Student: A lysine stands out among the acidic residues at this site on a cupin from Flavobacteriales. The target sequence, possibly one domain of the protein, is: MSELENTTDNFKVGEQLVLENNEFKIWTIHLAAGESMPFHTHSKRYFWTALSAGKSISYYNDGSVLETQYEVNDVKYFSDLSDANFFTHNLENTGSTELIFMTVEFLKELDVENI

The starting nanobody is: EVQLLESGGGEVQPGGSLRLSCAASGFTFSESVMSWYRQAPGKQREWVSTIVSDGGTIYAESVKGRFTISRDNAKNTLYLQMSSLRAEDTAVYYCAKNNEIAIIGGEKLYRPAYWGQGTLVTVKP

The predicted pose of the binder on its target:
Amino acid sequence: MSELENTTDNFKVGEQLVLENNEFKIWTIHLAAGESMPFHTHSKRYFWTALSAGKSISYYNDGSVLETQYEVNDVKYFSDLSDANFFTHNLENTGSTELIFMTVEFLKELDVENI
Amino acid sequence: EVQLLESGGGEVQPGGSLRLSCAASGFTFSESVMSWYRQAPGKQREWVSTIVSDGGTIYAESVKGRFTISRDNAKNTLYLQMSSLRAEDTAVYYCAKNNEIAIIGGEKLYRPAYWGQGTLVTVKP
Repeated sequence: MSELENTTDNFKVGEQLVLENNEFKIWTIHLAAGESMPFHTHSKRYFWTALSAGKSISYYNDGSVLETQYEVNDVKYFSDLSDANFFTHNLENTGSTELIFMTVEFLKELDVENI
Repeated sequence: EVQLLESGGGEVQPGGSLRLSCAASGFTFSESVMSWYRQAPGKQREWVSTIVSDGGTIYAESVKGRFTISRDNAKNTLYLQMSSLRAEDTAVYYCAKNNEIAIIGGEKLYRPAYWGQGTLVTVKP
């Protein structure tokens, strides 16, 4: 419980880091029904891919609440995150299935000159 | 018309307690997602706690274990029980009603859409 709500400083955006190089991190999440991930901060561009169907609720530290229903192969990409544009949230599995995600976190900023 | 009317603010010594109330009208309160926010002088408004329609609650780290959000659907009233108050809790406290916004087919987003006038809580140094 001492780590509960230590959210702005928590950059662990998945459960298991399965690959890291100088370009990106790949995380996996396997969240059993009724389980939650703690609050964590996304400050780098990233996407997640849902590998299972199910549903979740996320609470944001700005007070927003997001309910999501997933289908297999759903993808969401966050392209404009930075140290100046970030968010902090948790993830709760509110369904009856295991939630499975692959998350790719990019470590390099997009170069404006190459767009 | 949505109306939110906070009450219960005042001055309190450190370690003291207060209960804030928010009387709500103009919407189906029992189905709503309700929140408390606060704003200290010179600072941005910050989220304190949220209660969803099924009774689930969540708290900002700075207040967890000291504050309890609750609702009385029969009275259309939202509460914030504050305990173990500290000087840094001094702020104007706001009741907020969240609206549901569907962003992408499988998503429902709730964000504050209506605010009360605020009630001042002062914790003496």

How do they meet?

Tutor: That lysine, target K76, forms a salt bridge with binder E107, numbering sequentially along each chain. In the binder's CDR3 loop, G106, K108 and Y110 make backbone hydrogen bonds with target strand residues Q69, E67 and V65. Framework Y37 and W47 rest against target D62. All structures and binding outcomes here are predictions, with no measurements behind them.

Student: What does the binder mutation L109E do?

Tutor: Computed binding drops sharply. L109 lies against target L66, and with glutamate there is no reliable pose. A charge probably suits that hydrophobic contact poorly.

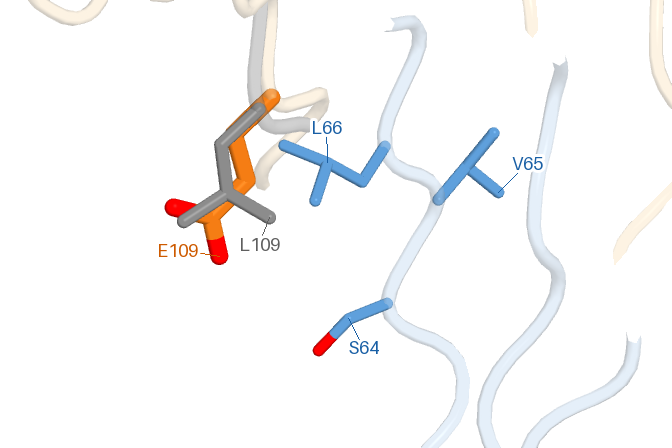
L109E beside target S64, V65 and L66, with the old side chain gray, the new one orange and target residues blue. Dashes in these pictures mark polar contacts in a single prediction; a bond that most other predictions lack is treated as absent in the text.

Student: And I58L with G106L?

Tutor: This variant is far less likely to bind, by the model. Originally, I58 in CDR2 touches target F39 and Y59, while G106 bonds to target Q69. No dependable pose remains, and neither mutation can be singled out.

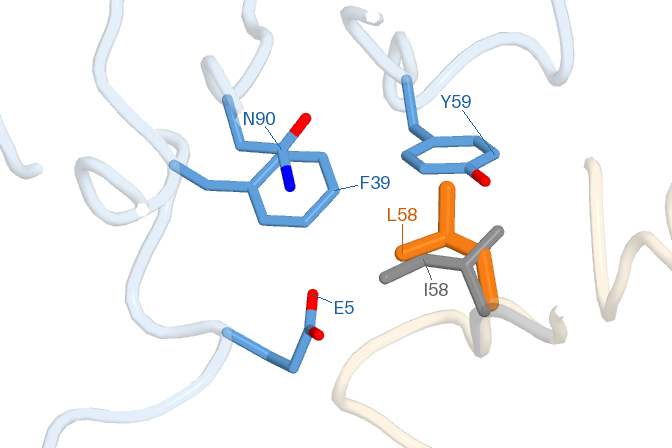
I58L laid onto the earlier pose, near target F39 and Y59.

Student: What about V33W in CDR1?

Tutor: Computed binding is about unchanged, so valine stays. It only grazes target V65, whereas tryptophan reaches I57, V65 and E67. Extra contact need not bring a gain.

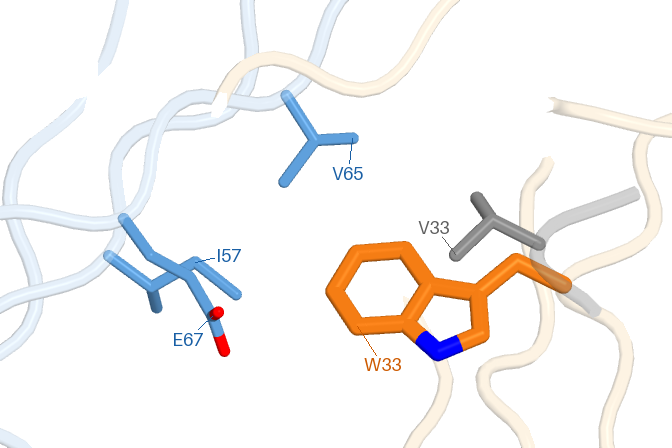
V33W with target I57, V65 and E67.

Student: What happens with N98G in CDR3?

Tutor: The modelled interaction gets much stronger, and this becomes the working design. N98 brushes target G63, and glycine has no lasting contact, so the contacts don't explain the gain.

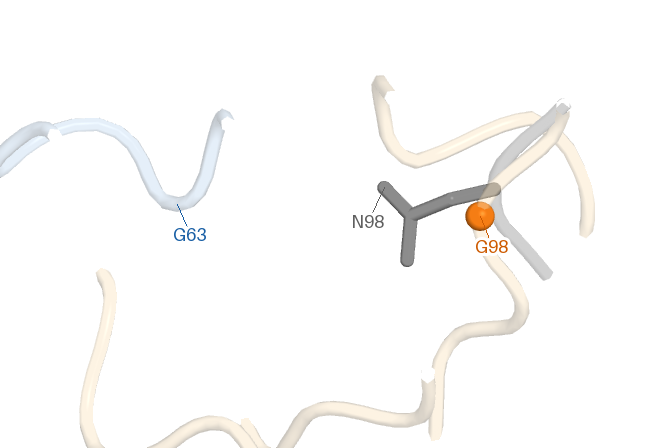
N98G near target G63.

Student: Starting from there, how does R111Y fare?

Tutor: Computed binding falls steeply. In the working design, R111 of CDR3 only skims target S64, yet tyrosine leaves no trustworthy pose. Perhaps the positive charge matters near this acidic surface.

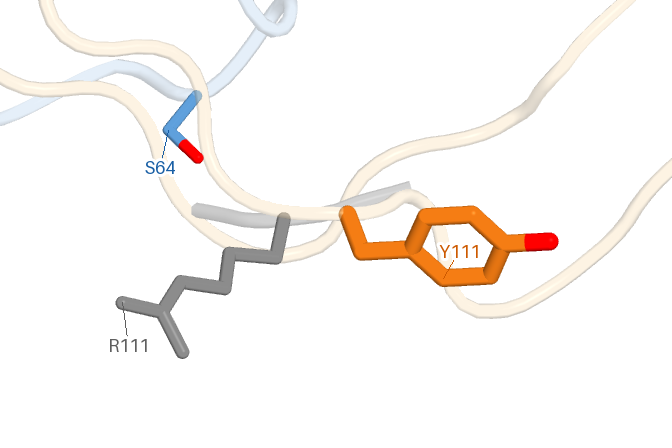
R111Y laid onto the earlier pose, beside target S64.

Student: And E107N together with K108R?

Tutor: The modelled interaction gets weaker. R108 keeps its backbone bond to target E67 and adds a salt bridge there. N107 still touches target T68 and bonds to the Q69 backbone, but gives up L66 and the K76 salt bridge. Binder G106 also loses its bond to Q69. Those losses seem to outweigh the gains.

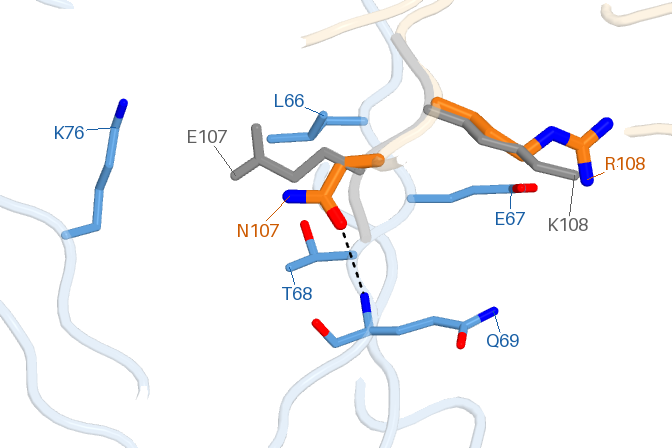
E107N and K108R with target L66, E67, T68, Q69 and K76.

Student: What comes of E107W with L109D?

Tutor: Binding becomes much less likely, by the model, and no convincing pose emerges. The pair removes the charge partner of target K76 and replaces the leucine against L66 with an acid. Either could be responsible.

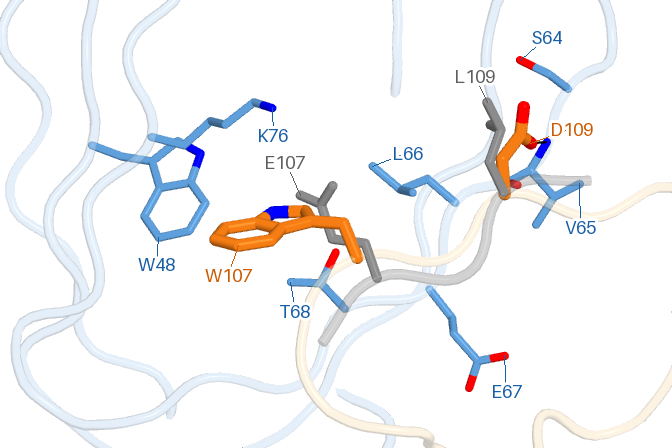
E107W and L109D near target L66, T68 and K76.

Student: How about G105V with L109I?

Tutor: Computed binding goes down a long way. I109 still meets target L66, V105 loses glycine's faint touch on Q69, and binder E107 gains contact with K76. That hardly explains the drop, though these beta-branched side chains may strain the loop.

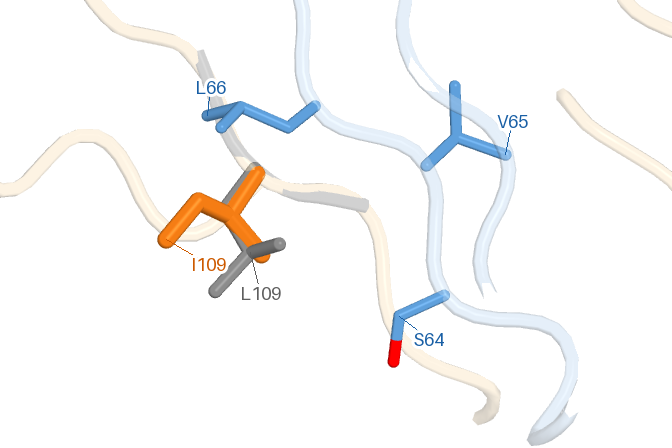
L109I beside target S64, V65 and L66.

Student: What does I103N do?

Tutor: Computed binding goes up, and the mutation joins N98G in the working design. Neither side chain at this CDR3 position holds a target contact, although binder E107 now also leans against K76. The benefit may be indirect, through the loop's shape.

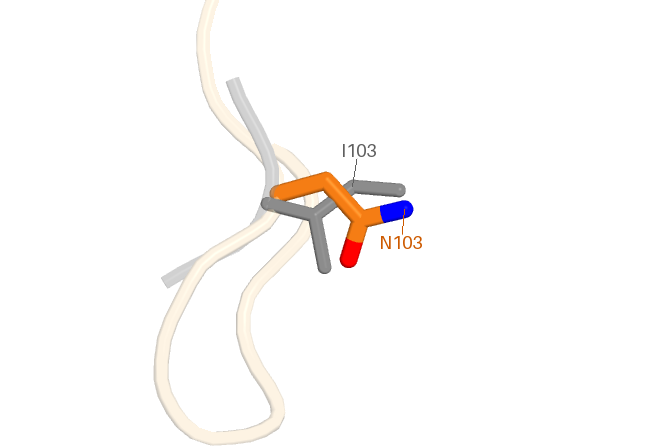
I103N, with no target residue close enough to draw.

Student: And G56V in CDR2?

Tutor: The modelled interaction is much weaker. Valine presses on target Y59, which glycine scarcely reaches, and the pose shifts. Binder R111 gains a hydrogen bond to target S64, but Y37 loses its packing against target D62. There may be too little room for a side chain.

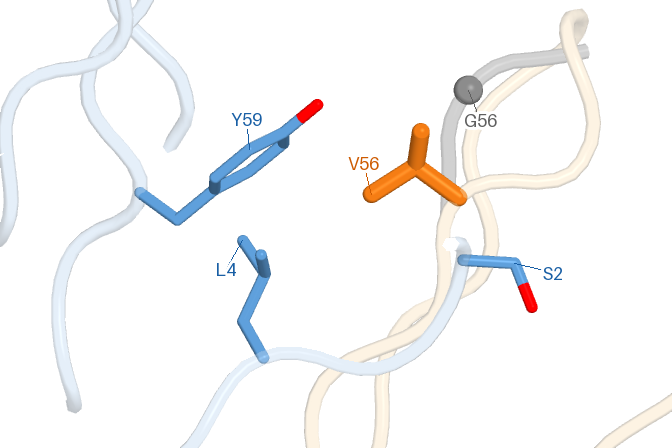
G56V with target S2, L4 and Y59.

Student: What about E107D with L109D?

Tutor: The model makes this variant far less likely to bind, and it has no settled pose. D107 keeps the charge that pairs with target K76 but has less reach, while D109 removes a hydrophobic partner of L66. The result resembles L109E, without isolating either mutation.

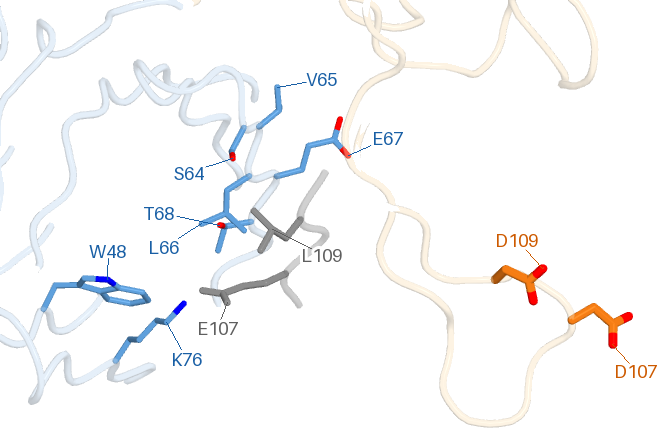
E107D and L109D laid onto the earlier pose, near target L66, T68 and K76.

Student: How does K108Y fare?

Tutor: Computed binding drops heavily. The backbone bond to target E67 survives, and the ring adds contact with that residue. Losing a positive charge beside the glutamate plausibly costs more than the ring supplies.

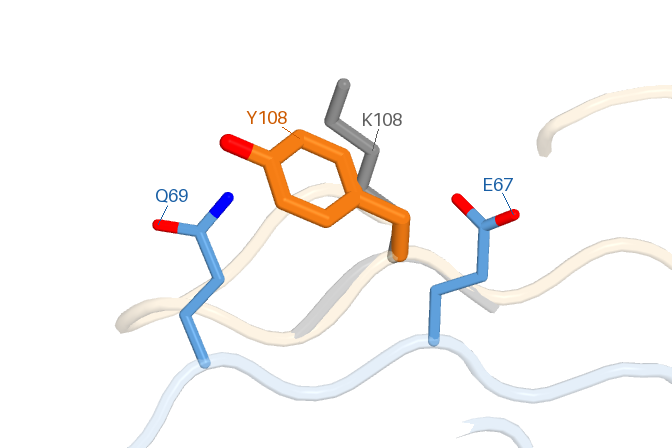
K108Y beside target E67 and Q69.

Student: And K108Y combined with G106R?

Tutor: The modelled interaction is weaker than the working design's, though by less than with K108Y alone. Y108 again lies against target E67. R106 keeps the backbone bond to target Q69, bonds further to it, touches E71 and forms a salt bridge with D74. That may partly compensate, even as binder E107 loses contact with L66 and T68.

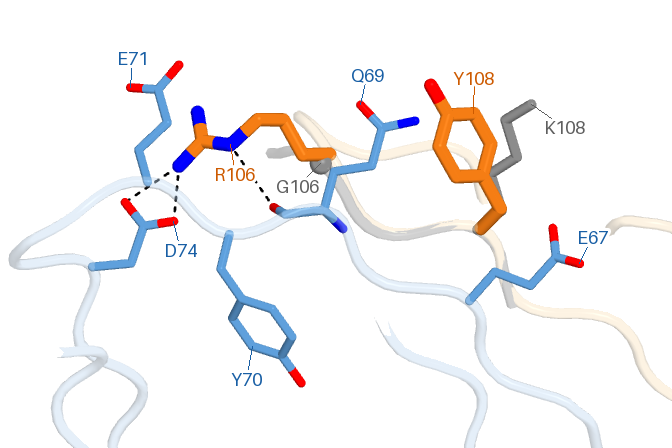
G106R and K108Y with target E67, Q69, E71 and D74.

Student: What happens with T50V and G106D?

Tutor: Binding is far less likely, by the model. In CDR2, V50 keeps threonine's contact with target Y59 and adds V65. D106 retains the backbone bond to Q69 but sits close to target D74. Repulsion is a reasonable suspect, though the mutations aren't separated.

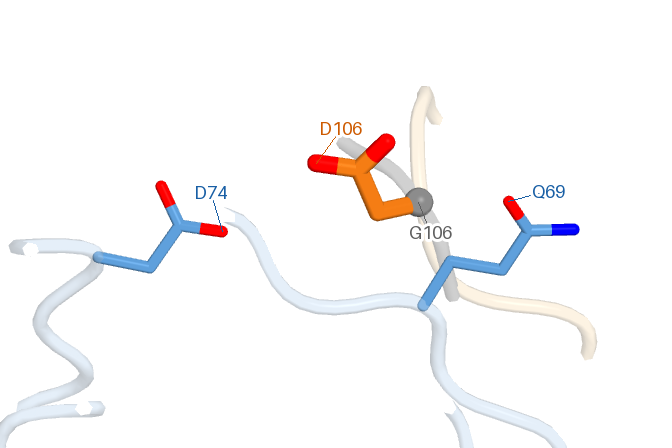
G106D near target Q69 and D74.

Student: And G56V with I58L?

Tutor: Computed binding goes far down. Position 56 moves from target Y59 to T94, and position 58 from F39 and Y59 to I57 and E92. Binder Y37 trades target D62 for Y59. G56V alone also brings a large loss, so leucine's share is unclear.

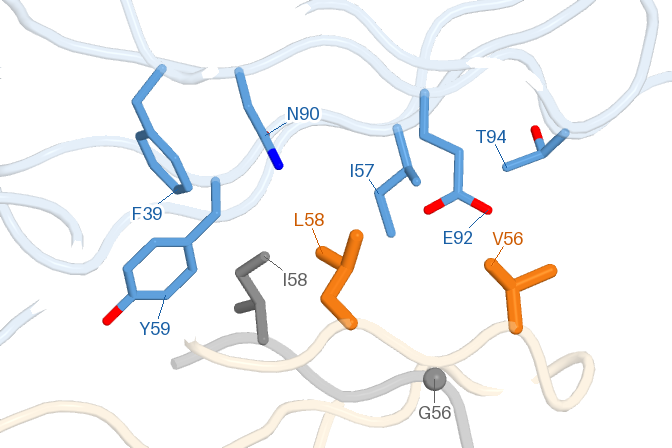
I58L and G56V with target F39, I57, Y59, E92 and T94.

Student: What about E100P with P112V in CDR3?

Tutor: The modelled interaction gets stronger, and both enter the working design. Neither new residue keeps a target contact, whereas P112 grazes D62 and G63. The pose shifts: binder Y37 leaves target D62 to hydrogen-bond with Y59, W47 trades target N61 for Y59, and T50 meets target V65. A reshaped loop may reseat the binder, but neither mutation earns the credit alone.

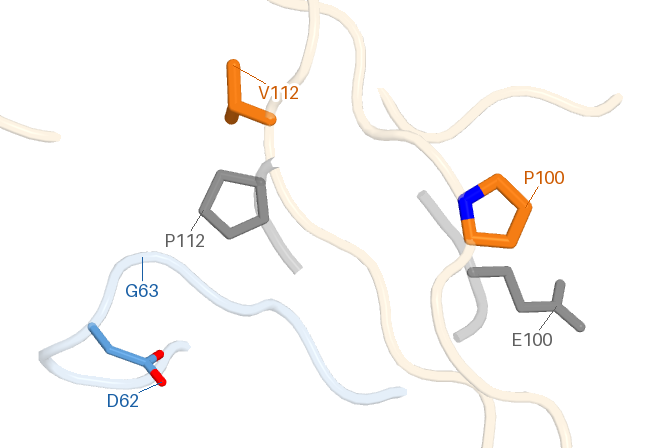
P112V and E100P, with target D62 and G63.

Student: What does G98L do?

Tutor: Computed binding holds about level, so glycine stays. Leucine adds contact with target V65, where glycine has none. Since bulk is tolerated in this design, the earlier N98G gain may owe more to removing asparagine than to small size.

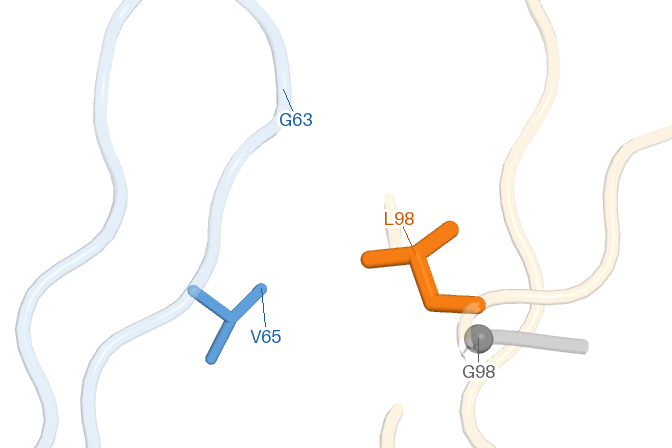
G98L near target G63 and V65.

Student: And I104R?

Tutor: The variant is about as likely to bind, by the model, and isn't kept. Neither residue at this CDR3 position stays in touch with the target, which may explain the tolerance.

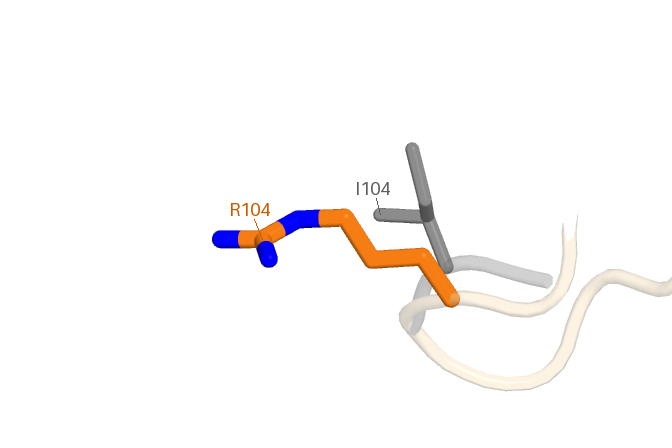
I104R, with no target residue near enough to draw.

Student: Which design comes out best overall?

Tutor: The one carrying N98G, E100P, I103N and P112V, with a confidently predicted interface and much stronger computed binding than the start. Its sequence is: EVQLLESGGGEVQPGGSLRLSCAASGFTFSESVMSWYRQAPGKQREWVSTIVSDGGTIYAESVKGRFTISRDNAKNTLYLQMSSLRAEDTAVYYCAKGNPIANIGGEKLYRVAYWGQGTLVTVKP

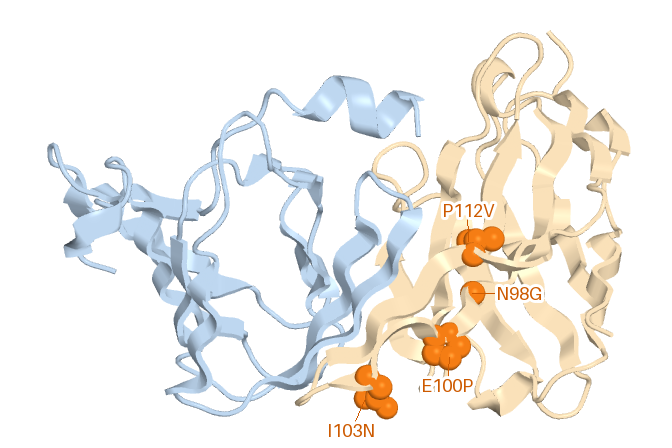
The final complex, with the target pale blue, the binder pale orange and side chains that differ from the start as orange spheres.

Student: So what does this target want from a binder?

Tutor: The predictions favor a CDR3 that pairs its backbone with the target strand, through G106, K108 and Y110 against Q69, E67 and V65. They favor glutamate at 107 for target K76, a positive residue at 108 near E67, leucine at 109 against L66, and arginine at 111 for D62 and S64.

Around that, aromatic Y37 and W47 meet target Y59, while T50, V52 and I58 cover target V65 and I57. Binder D54 and K64 add salt bridges to target K55 and E92. The computed gains come from CDR3 positions with little direct contact, so those are worth varying. The predictions argue against acid at 109 and probably 106, tyrosine at 108 or 111, and valine at 56.